# Shaping a nanobody against a plant cystatin domain

The target was a cystatin domain-containing protein from Apioideae: MAQKYYILILLLSLSSIPGHFSDSAVGRKGLAGGWQAIKNANDPIIQEIGKFAVAAFNLVHNKNLVFQGVIKGETQIVAGTNFRLTISVKDMDVSMNVSINYQATVFDQPWTHTRNLTSFKPM

The starting binder was a nanobody (VHH): QVQLVESGGGSVQAGGSLRLSCAASGSTSSISAMAWFRQAPGKGREGVAVIVYQPIYVDAVKGRFTISQDNAKNTLYLQMNSLKPEDTAMYYCAAEEPDDDGDVVTNAKSMDYWGQGTQVTVSS

Computed backbone of the complex, before any changes:
């Protein structure tokens, strides 16, 4: 399990380097300490991280958010991986018909079996 | 269709340890999340830890409590170390079936099955 996440994050980082971030003379390097865009937010691993974030927020804050999907996000390699995701949810305590977006940051360190929700804020 | 029975509660002095067990029976293959909740006197029922894909803990217990599963025995555990008087509560095992989209919510309102509870008392 731990190596599966690490290998996937490495592959996502490599495959998530688009060829065209900017046409300016000051190009942006993507890796090691920088945030890199996630190429396919619909990847099941990315969706799993989003589901974890919503579940963690619900448990800790006694909330009733229903995960709708990860819309987009970035990764940052920091002795593990920070995921910064835009997540669509429905707040069942407010309205079943309204989707709202949150930005969540999840730290994932597979080799210690560590995964923590570090930020969850409305957008 | 799922029955949950807690055990392992009791009295212990601060700094001590207890291990709670929750035996699940019935149609347990339909369960996507299992959790521990607790209710202290005069308070509402609050989450402690849940297993969905990975363990999730509330801040009050991180580093002290460990949730785990033994799928061969259909048993959920809560290892409770470095216990404090504020951990005194009735502890409940709970389980949630996924919705039609395969998702769970993991709060008290979303749990489909509850055990009867086991009392944990931590004296100073």
């Amino acid at each position: 399990m731990a190596q599966k996440y690490y290998i996937l994050i490495l592959l996502l980082s490599l495959s998530s380097i688009p060829g065209h971030f900017s046409d300016s003379a000051v190009g942006r390097k993507g890796l090691a300490g920088g945030w890199q865009a996630i190429k396919n937010a619909n990847d099941p691993i990315i969706q799993e991280i989003g589901k974890f974030a919503v579940a963690a927020f619900n448990l800790v804050h006694n909330k009733n958010l229903v995960f709708q999907g990860v819309i987009k996000g970035e990764t940052q390699i920091v002795a593990g991986t920070n995921f910064r995701l835009t997540i669509s949810v429905k707040d069942m305590d407010v309205s079943m018909n309204v989707s709202i977006n949150y930005q969540a940051t999840v730290f994932d360190q597979p080799w210690t079996h560590t995964r923590n929700l570090t930020s969850f804020k409305p957008m | 269709q799922v029955q949950l029975v807690e055990s392992g509660g009791g009295s212990v002095q601060a700094g001590g340890s207890l291990r709670l067990s929750c035996a699940a029976s019935g149609s347990t293959s339909s369960i996507s999340a299992m959790a521990w909740f607790r209710q202290a006197p005069g308070k509402g029922r609050e989450g402690v830890a849940v297993i969905v894909y990975q363990p999730i803990y509330v801040d009050a217990v991180k580093g002290r409590f460990t949730i785990s599963q033994d799928n061969a025995k259909n048993t959920l555990y809560l290892q409770m170390n470095s216990l404090k008087p504020e951990d005194t509560a009735m502890y409940y095992c709970a389980a949630e079936e996924p919705d039609d989209d395969g998702d769970v919510v993991t709060n008290a309102k979303s749990m489909d099955y509850w055990g009867q509870g086991t009392q944990v008392t931590v004296s100073s």

The site centred on a target helix running through Glu48, Lys51, Phe52, Ala55 and Leu59. It was flanked by the loop and strand from Asn62 to Gln68 and by a patch around His113 and Arg115. The nanobody engaged it through the loops CDR2 and CDR3. Residues are numbered sequentially along each chain, not by an antibody convention.

Every structure and binding outcome described here was computed, and none was measured. Each design was made from, and compared with, the best one so far, called the incumbent.

## 1. Tyr53Trp + Asp103Ser + Val105Asn

In the starting binder, Tyr53 lay against target Glu48, and Asp103 formed a salt bridge with target Lys51. Val105 touched target Asn64 and hydrogen-bonded through its backbone to target Asn58. With these mutations installed, the nanobody was predicted to be an inferior binder. No reliable pose emerged, and the loss could not be assigned to any one mutation.

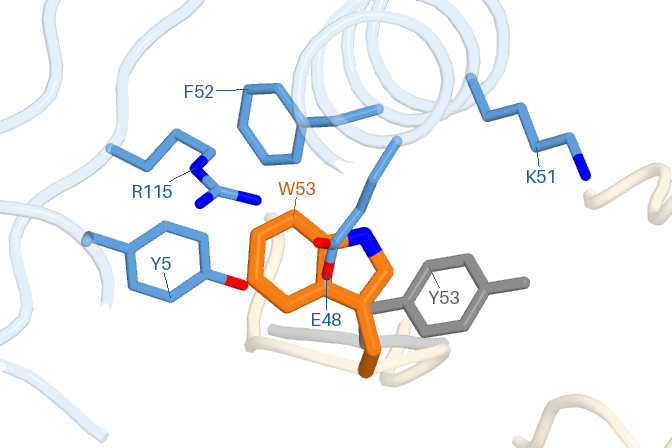
Tyr53Trp is overlaid on the earlier pose, with the old side chain gray, the new one orange, and target residues including Glu48, Lys51 and Phe52 blue. These views use one predicted model apiece and draw its polar contacts as dashes; the description keeps to bonds found in a majority of the models.

## 2. Tyr53His + Gln54Tyr + Asp101Ser

Binder Tyr53 and Gln54 rested on target Glu48 and Arg115, respectively, while Asp101 had no stable partner. The variant's predicted grip tightened, and it became the incumbent.

His53 kept the Glu48 contact, and Tyr54 reached target Phe52 and His113 as well as Arg115, although binder Asn107 no longer packed against target Lys63. The broader reach of the aromatic ring was a plausible contributor, but the mutations were not separated.

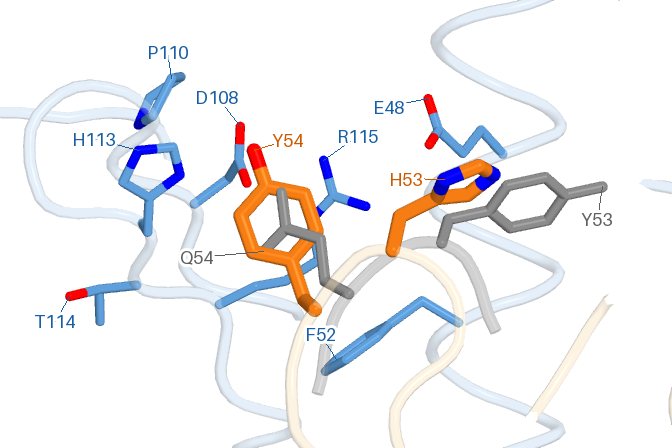
Gln54Tyr and Tyr53His are shown with target Glu48, Phe52, His113 and Arg115.

## 3. Val105Trp

Binder Val105 sat against target Asn64, its backbone bonded to target Asn58. The computed verdict on tryptophan was a probable impairment, and a large one. The variant could not be placed with confidence. The bulky indole may have been too large for a position where the backbone approached the target so closely.

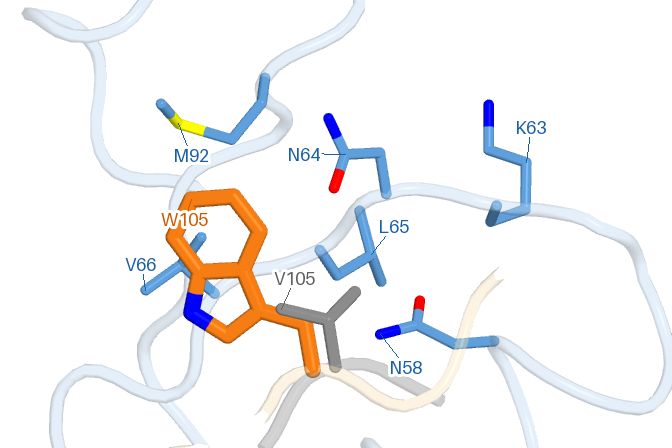
Val105Trp is shown with target Asn58, Asn64 and Val66.

## 4. Ile56Phe

Binder Ile56 covered target Phe52, Ala55, Ala56 and Leu59, a nonpolar stretch of the helix. In the predictions, the phenylalanine variant underperformed the incumbent. The ring gained target Val60 and Leu117 but left Ala55. Branched isoleucine probably fitted the shallow surface over the alanines better, despite its shorter reach.

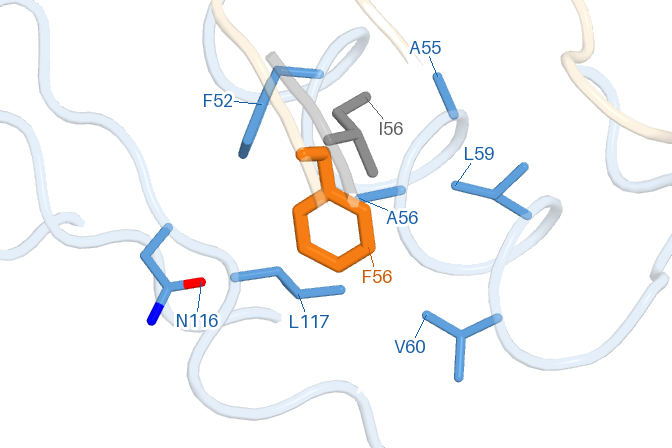
Ile56Phe is shown with target Phe52, Ala55, Leu59, Val60 and Leu117.

## 5. Asp103Gly

Binder Asp103 lay against target Lys51 and paired with its charge. With glycine installed, the nanobody was predicted to be a far superior binder, and the mutation was carried forward.

Gly103 only grazed Lys51, but binder Ser101 now joined the interface. Its backbone hydrogen-bonded to Lys51, and it both packed against target Phe67 and bonded to that residue's backbone. Removing the side chain, or adding glycine's flexibility, apparently let CDR3 settle into contacts worth more than the salt bridge.

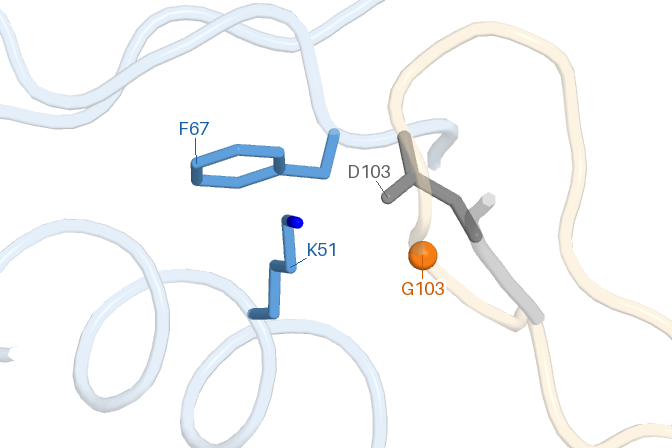
Asp103Gly is shown with target Lys51 and Phe67.

## 6. Asp99Leu

Binder Asp99 made only glancing contact with target Val66. The modelled grip of the leucine variant loosened. Leu99 did settle against Val66, and binder His53 regained a lapsed contact with target Glu48, but Ser101 lost its packing on target Phe67. The new hydrophobic contact may have come at the expense of the loop's fit.

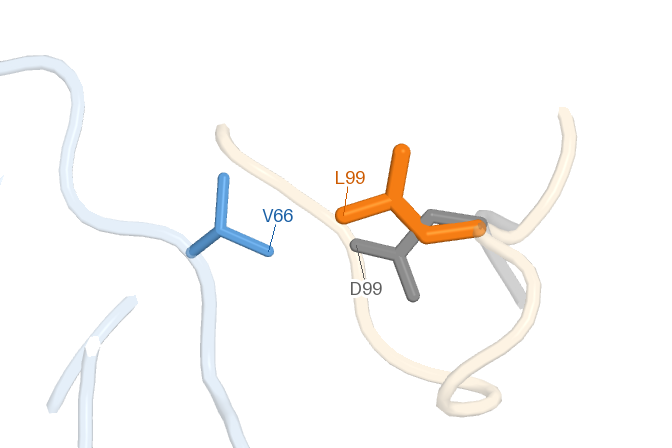
Asp99Leu is shown beside target Val66.

## 7. Val52Phe

Binder Val52 had no persistent contact with the target. Phenylalanine was computed to be a probable improvement, and this design became the incumbent. The new ring met target Lys51, Phe52 and Ala55, and binder His53 again touched target Glu48. The larger side chain probably filled a gap over the helix, burying nonpolar surface beyond valine's reach.

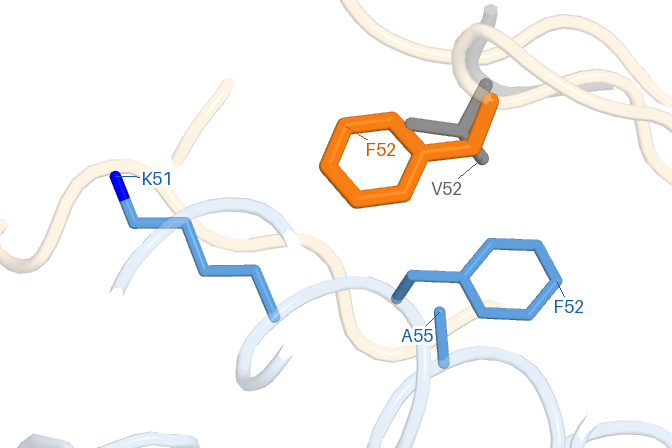
Binder Val52Phe is shown with target Lys51, Phe52 and Ala55.

## 8. Phe52Ile

Binder Phe52 now spanned target Lys51, Phe52 and Ala55. Set against the incumbent, the isoleucine variant fell short in predicted binding. Ile52 merely brushed Ala55, suggesting that, like valine, it was too short to fill the space.

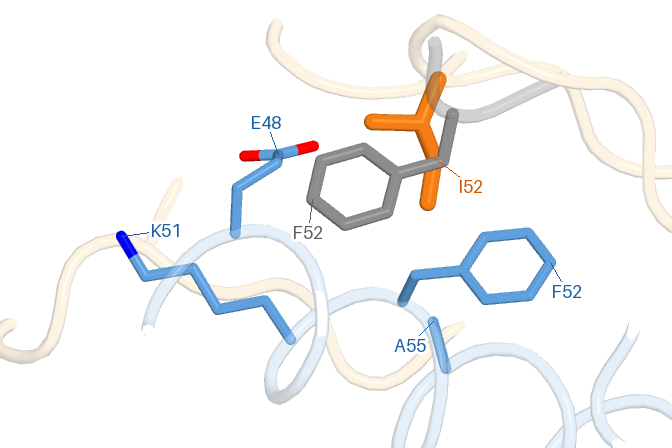
Binder Phe52Ile is shown with target Lys51, Phe52 and Ala55.

## 9. Phe52Tyr

This mutation added a hydroxyl to the binder ring lying on target Lys51, Phe52 and Ala55. With tyrosine installed, the nanobody was expected to be an equivalent binder, and the incumbent stayed. Tyr52 kept the same partners, so the ring appeared to be the useful feature and the hydroxyl simply tolerated.

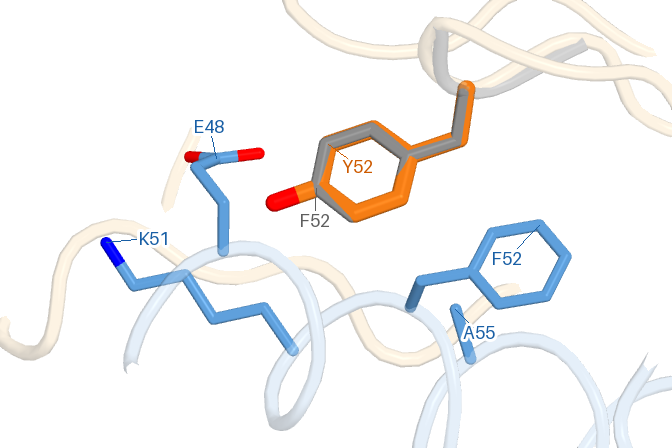
Binder Phe52Tyr is shown with target Glu48, Lys51, Phe52 and Ala55.

## 10. Val104Thr

Binder Val104 lightly touched target Ala55. The predicted grip loosened with threonine, which made only faint contact with target Ala55 and Asn58. These contacts did not explain the loss, although partly burying a hydroxyl without a good partner can be costly.

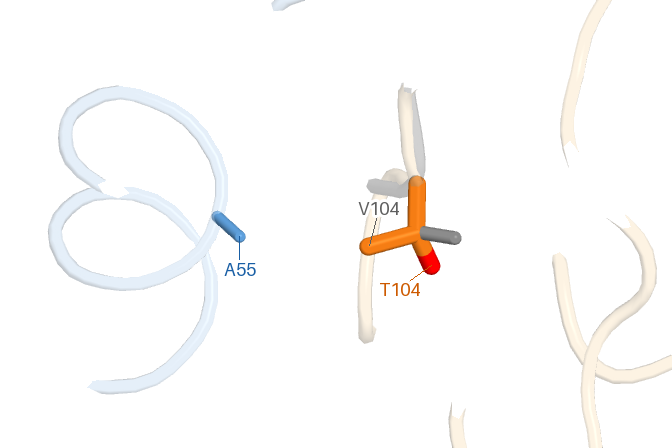
Val104Thr is shown beside target Ala55.

## 11. Phe52Tyr + Tyr57Val + Asn107Glu

Binder Phe52 lay on the helix, Tyr57 skimmed target Leu59 and Val60, and Asn107 hydrogen-bonded to target Asn64 and the backbone of Lys63. The calculations pointed to a severe impairment and gave no dependable pose. Because Phe52Tyr alone had been neutral, suspicion fell on Tyr57Val, Asn107Glu or the combination.

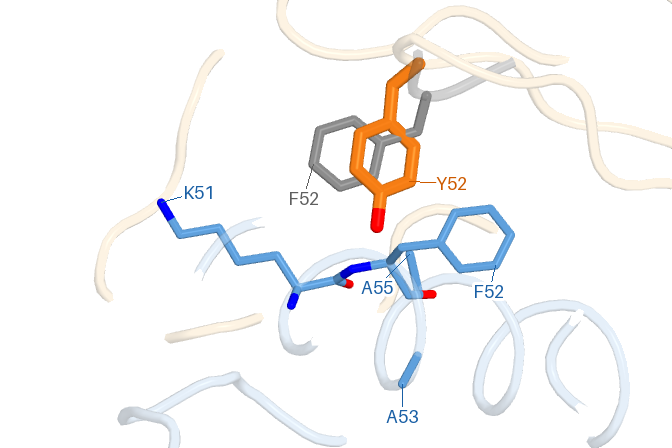
Binder Phe52Tyr is overlaid on the earlier pose, near target Lys51, Phe52 and Ala55.

## 12. Tyr54Phe

Binder Tyr54 contacted target Phe52, His113, Thr114 and Arg115. The phenylalanine variant roughly matched the incumbent in predicted binding and did not replace it. All those contacts persisted, implying that the hydroxyl contributed little.

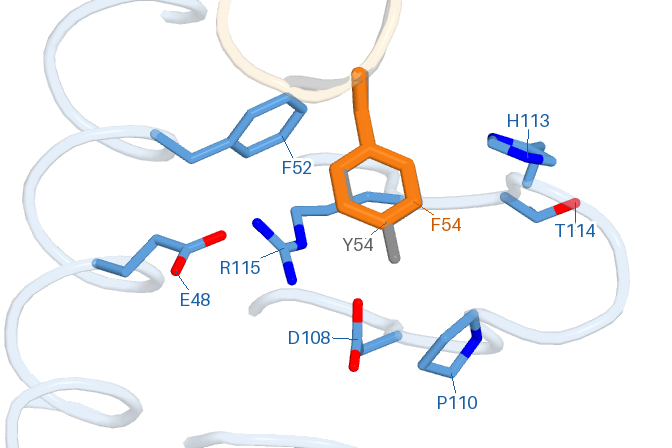
Tyr54Phe is shown with target Phe52, His113, Thr114 and Arg115.

## 13. Gly102Glu

Binder Gly102 scarcely reached target Lys51. With glutamate installed, the nanobody was predicted to be a far inferior binder. Glu102 met target Val66, but binder Ser101 lost its hydrogen bond and packing with target Phe67, and binder Phe52 lost target Ala55. A side chain here probably disturbed the loop conformation that glycine allowed.

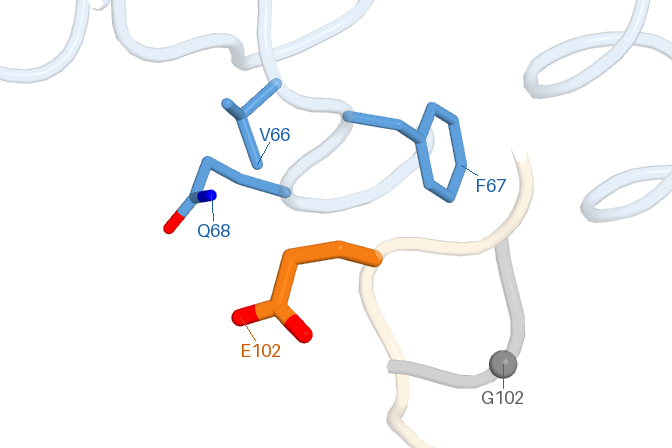
Gly102Glu is shown near target Val66, Phe67 and Gln68, with the old binder overlaid on the new pose.

## 14. Tyr54Val

The ring of binder Tyr54 bridged target Phe52 and the stretch from His113 to Arg115. The computed grip of the valine variant loosened. Val54 retained target Phe52 and Arg115 but missed His113 and Thr114. Together with the neutral phenylalanine result, this suggested that the patch rewarded the breadth of a ring.

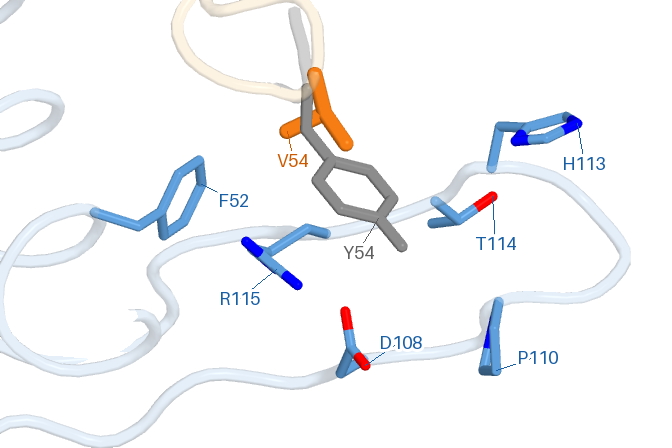
Tyr54Val is shown with target Phe52, His113, Thr114 and Arg115.

## 15. Thr106Ser

Binder Thr106 rested on target Ala55 and hydrogen-bonded to its backbone. Serine was predicted to make little difference, and threonine was kept. Ser106 still touched Ala55, but the hydrogen bond disappeared, as did the contact between binder Phe52 and that alanine. Neither interaction seemed essential.

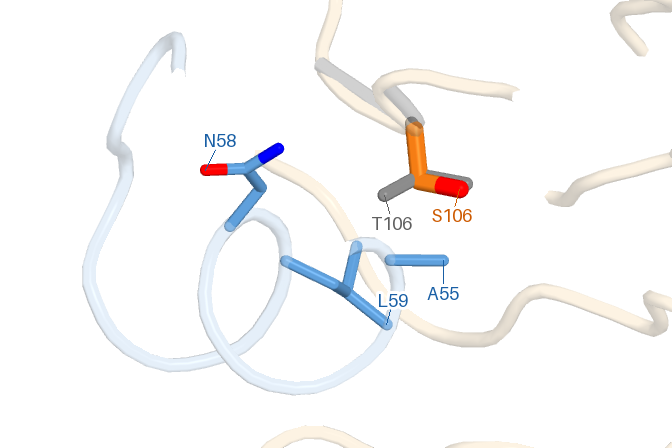
Thr106Ser is shown with target Ala55, Asn58 and Leu59.

## 16. His53Tyr + Tyr54Gln + Gly103Asp

These mutations restored starting residues. Binder His53 had touched target Glu48, Tyr54 had covered target Phe52 and His113 to Arg115, and Gly103 had grazed target Lys51. In predicted binding, the variant fell far behind the incumbent.

Tyr53 still met Glu48, while Gln54 lost target Phe52 and Thr114. Asp103 recovered its salt bridge and touched target Phe67, whereas binder Ser101 lost its hold on that residue. Aspartate may therefore have competed with Ser101 for space, consistent with design 5, though its share of this loss was not isolated.

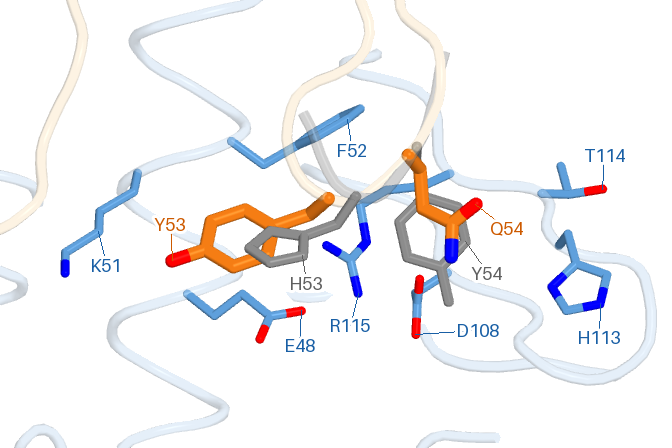
Tyr54Gln and His53Tyr are shown with target Glu48, Phe52, His113 and Arg115.

## 17. Asp59Glu

Binder Asp59 lay at the rim, just within reach of target Val60. With glutamate installed, the nanobody was modelled as an equivalent binder, and the incumbent stood. Glu59 found no lasting partner, as might be expected of a conservative change at the periphery.

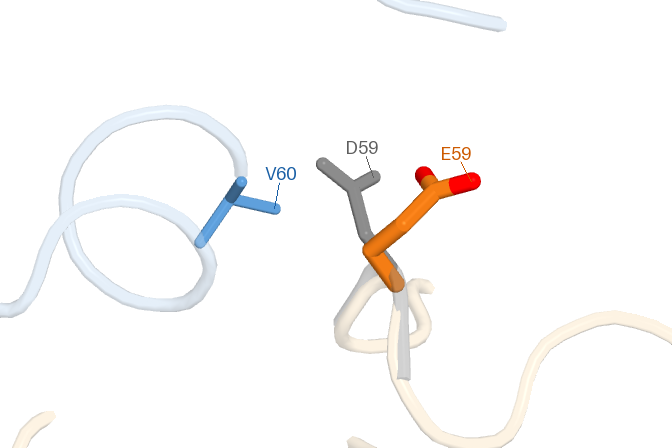
Asp59Glu is shown beside target Val60.

## The final design and what the target favored

The best design overall was design 7, which carried Val52Phe + Tyr53His + Gln54Tyr + Asp101Ser + Asp103Gly. It had a confidently modelled interface and was predicted to bind far better than the starting nanobody.

Its sequence was: QVQLVESGGGSVQAGGSLRLSCAASGSTSSISAMAWFRQAPGKGREGVAVIFHYPIYVDAVKGRFTISQDNAKNTLYLQMNSLKPEDTAMYYCAAEEPDDSGGVVTNAKSMDYWGQGTQVTVSS

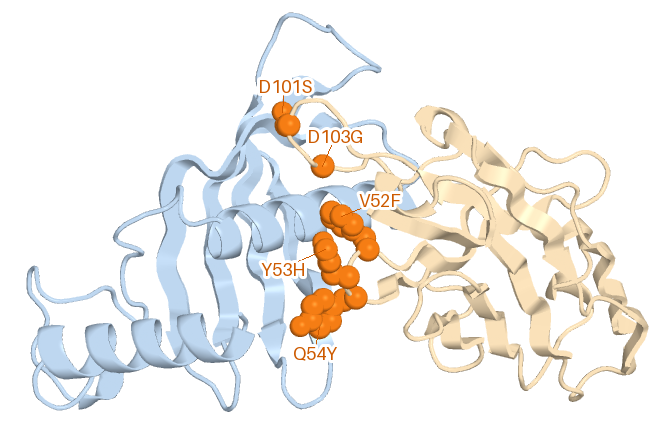
The final complex is shown with the target pale blue, the binder pale orange, and side chains that differ from the start as orange spheres.

In CDR2, the predictions favored aromatic rings at binder positions 52 and 54, the first lying on the helix and the second bridging target Phe52 and the His113 to Arg115 patch. Phenylalanine and tyrosine served about equally at both, while smaller branched residues fared worse. Position 56 preferred isoleucine to a ring. Binder Val50 and Val58 covered target Leu59, and His53 met target Glu48, though none was tested alone.

In CDR3, the predictions favored glycines at 102 and 103, which apparently let Ser101 reach target Lys51 and Phe67. Valine was preferred to the alternatives tried at 104 and 105, position 106 accepted threonine or serine, and Asn107 supplied hydrogen bonds to the target's Lys63 and Asn64 loop.

The changes to avoid were bulky rings at binder positions 56 and 105, acidic side chains at 102 and 103, threonine at 104 and leucine at 99. Neither a salt bridge nor an added hydrophobic contact was predicted to pay when it came with a poorer fit of binder Ser101 against target Phe67.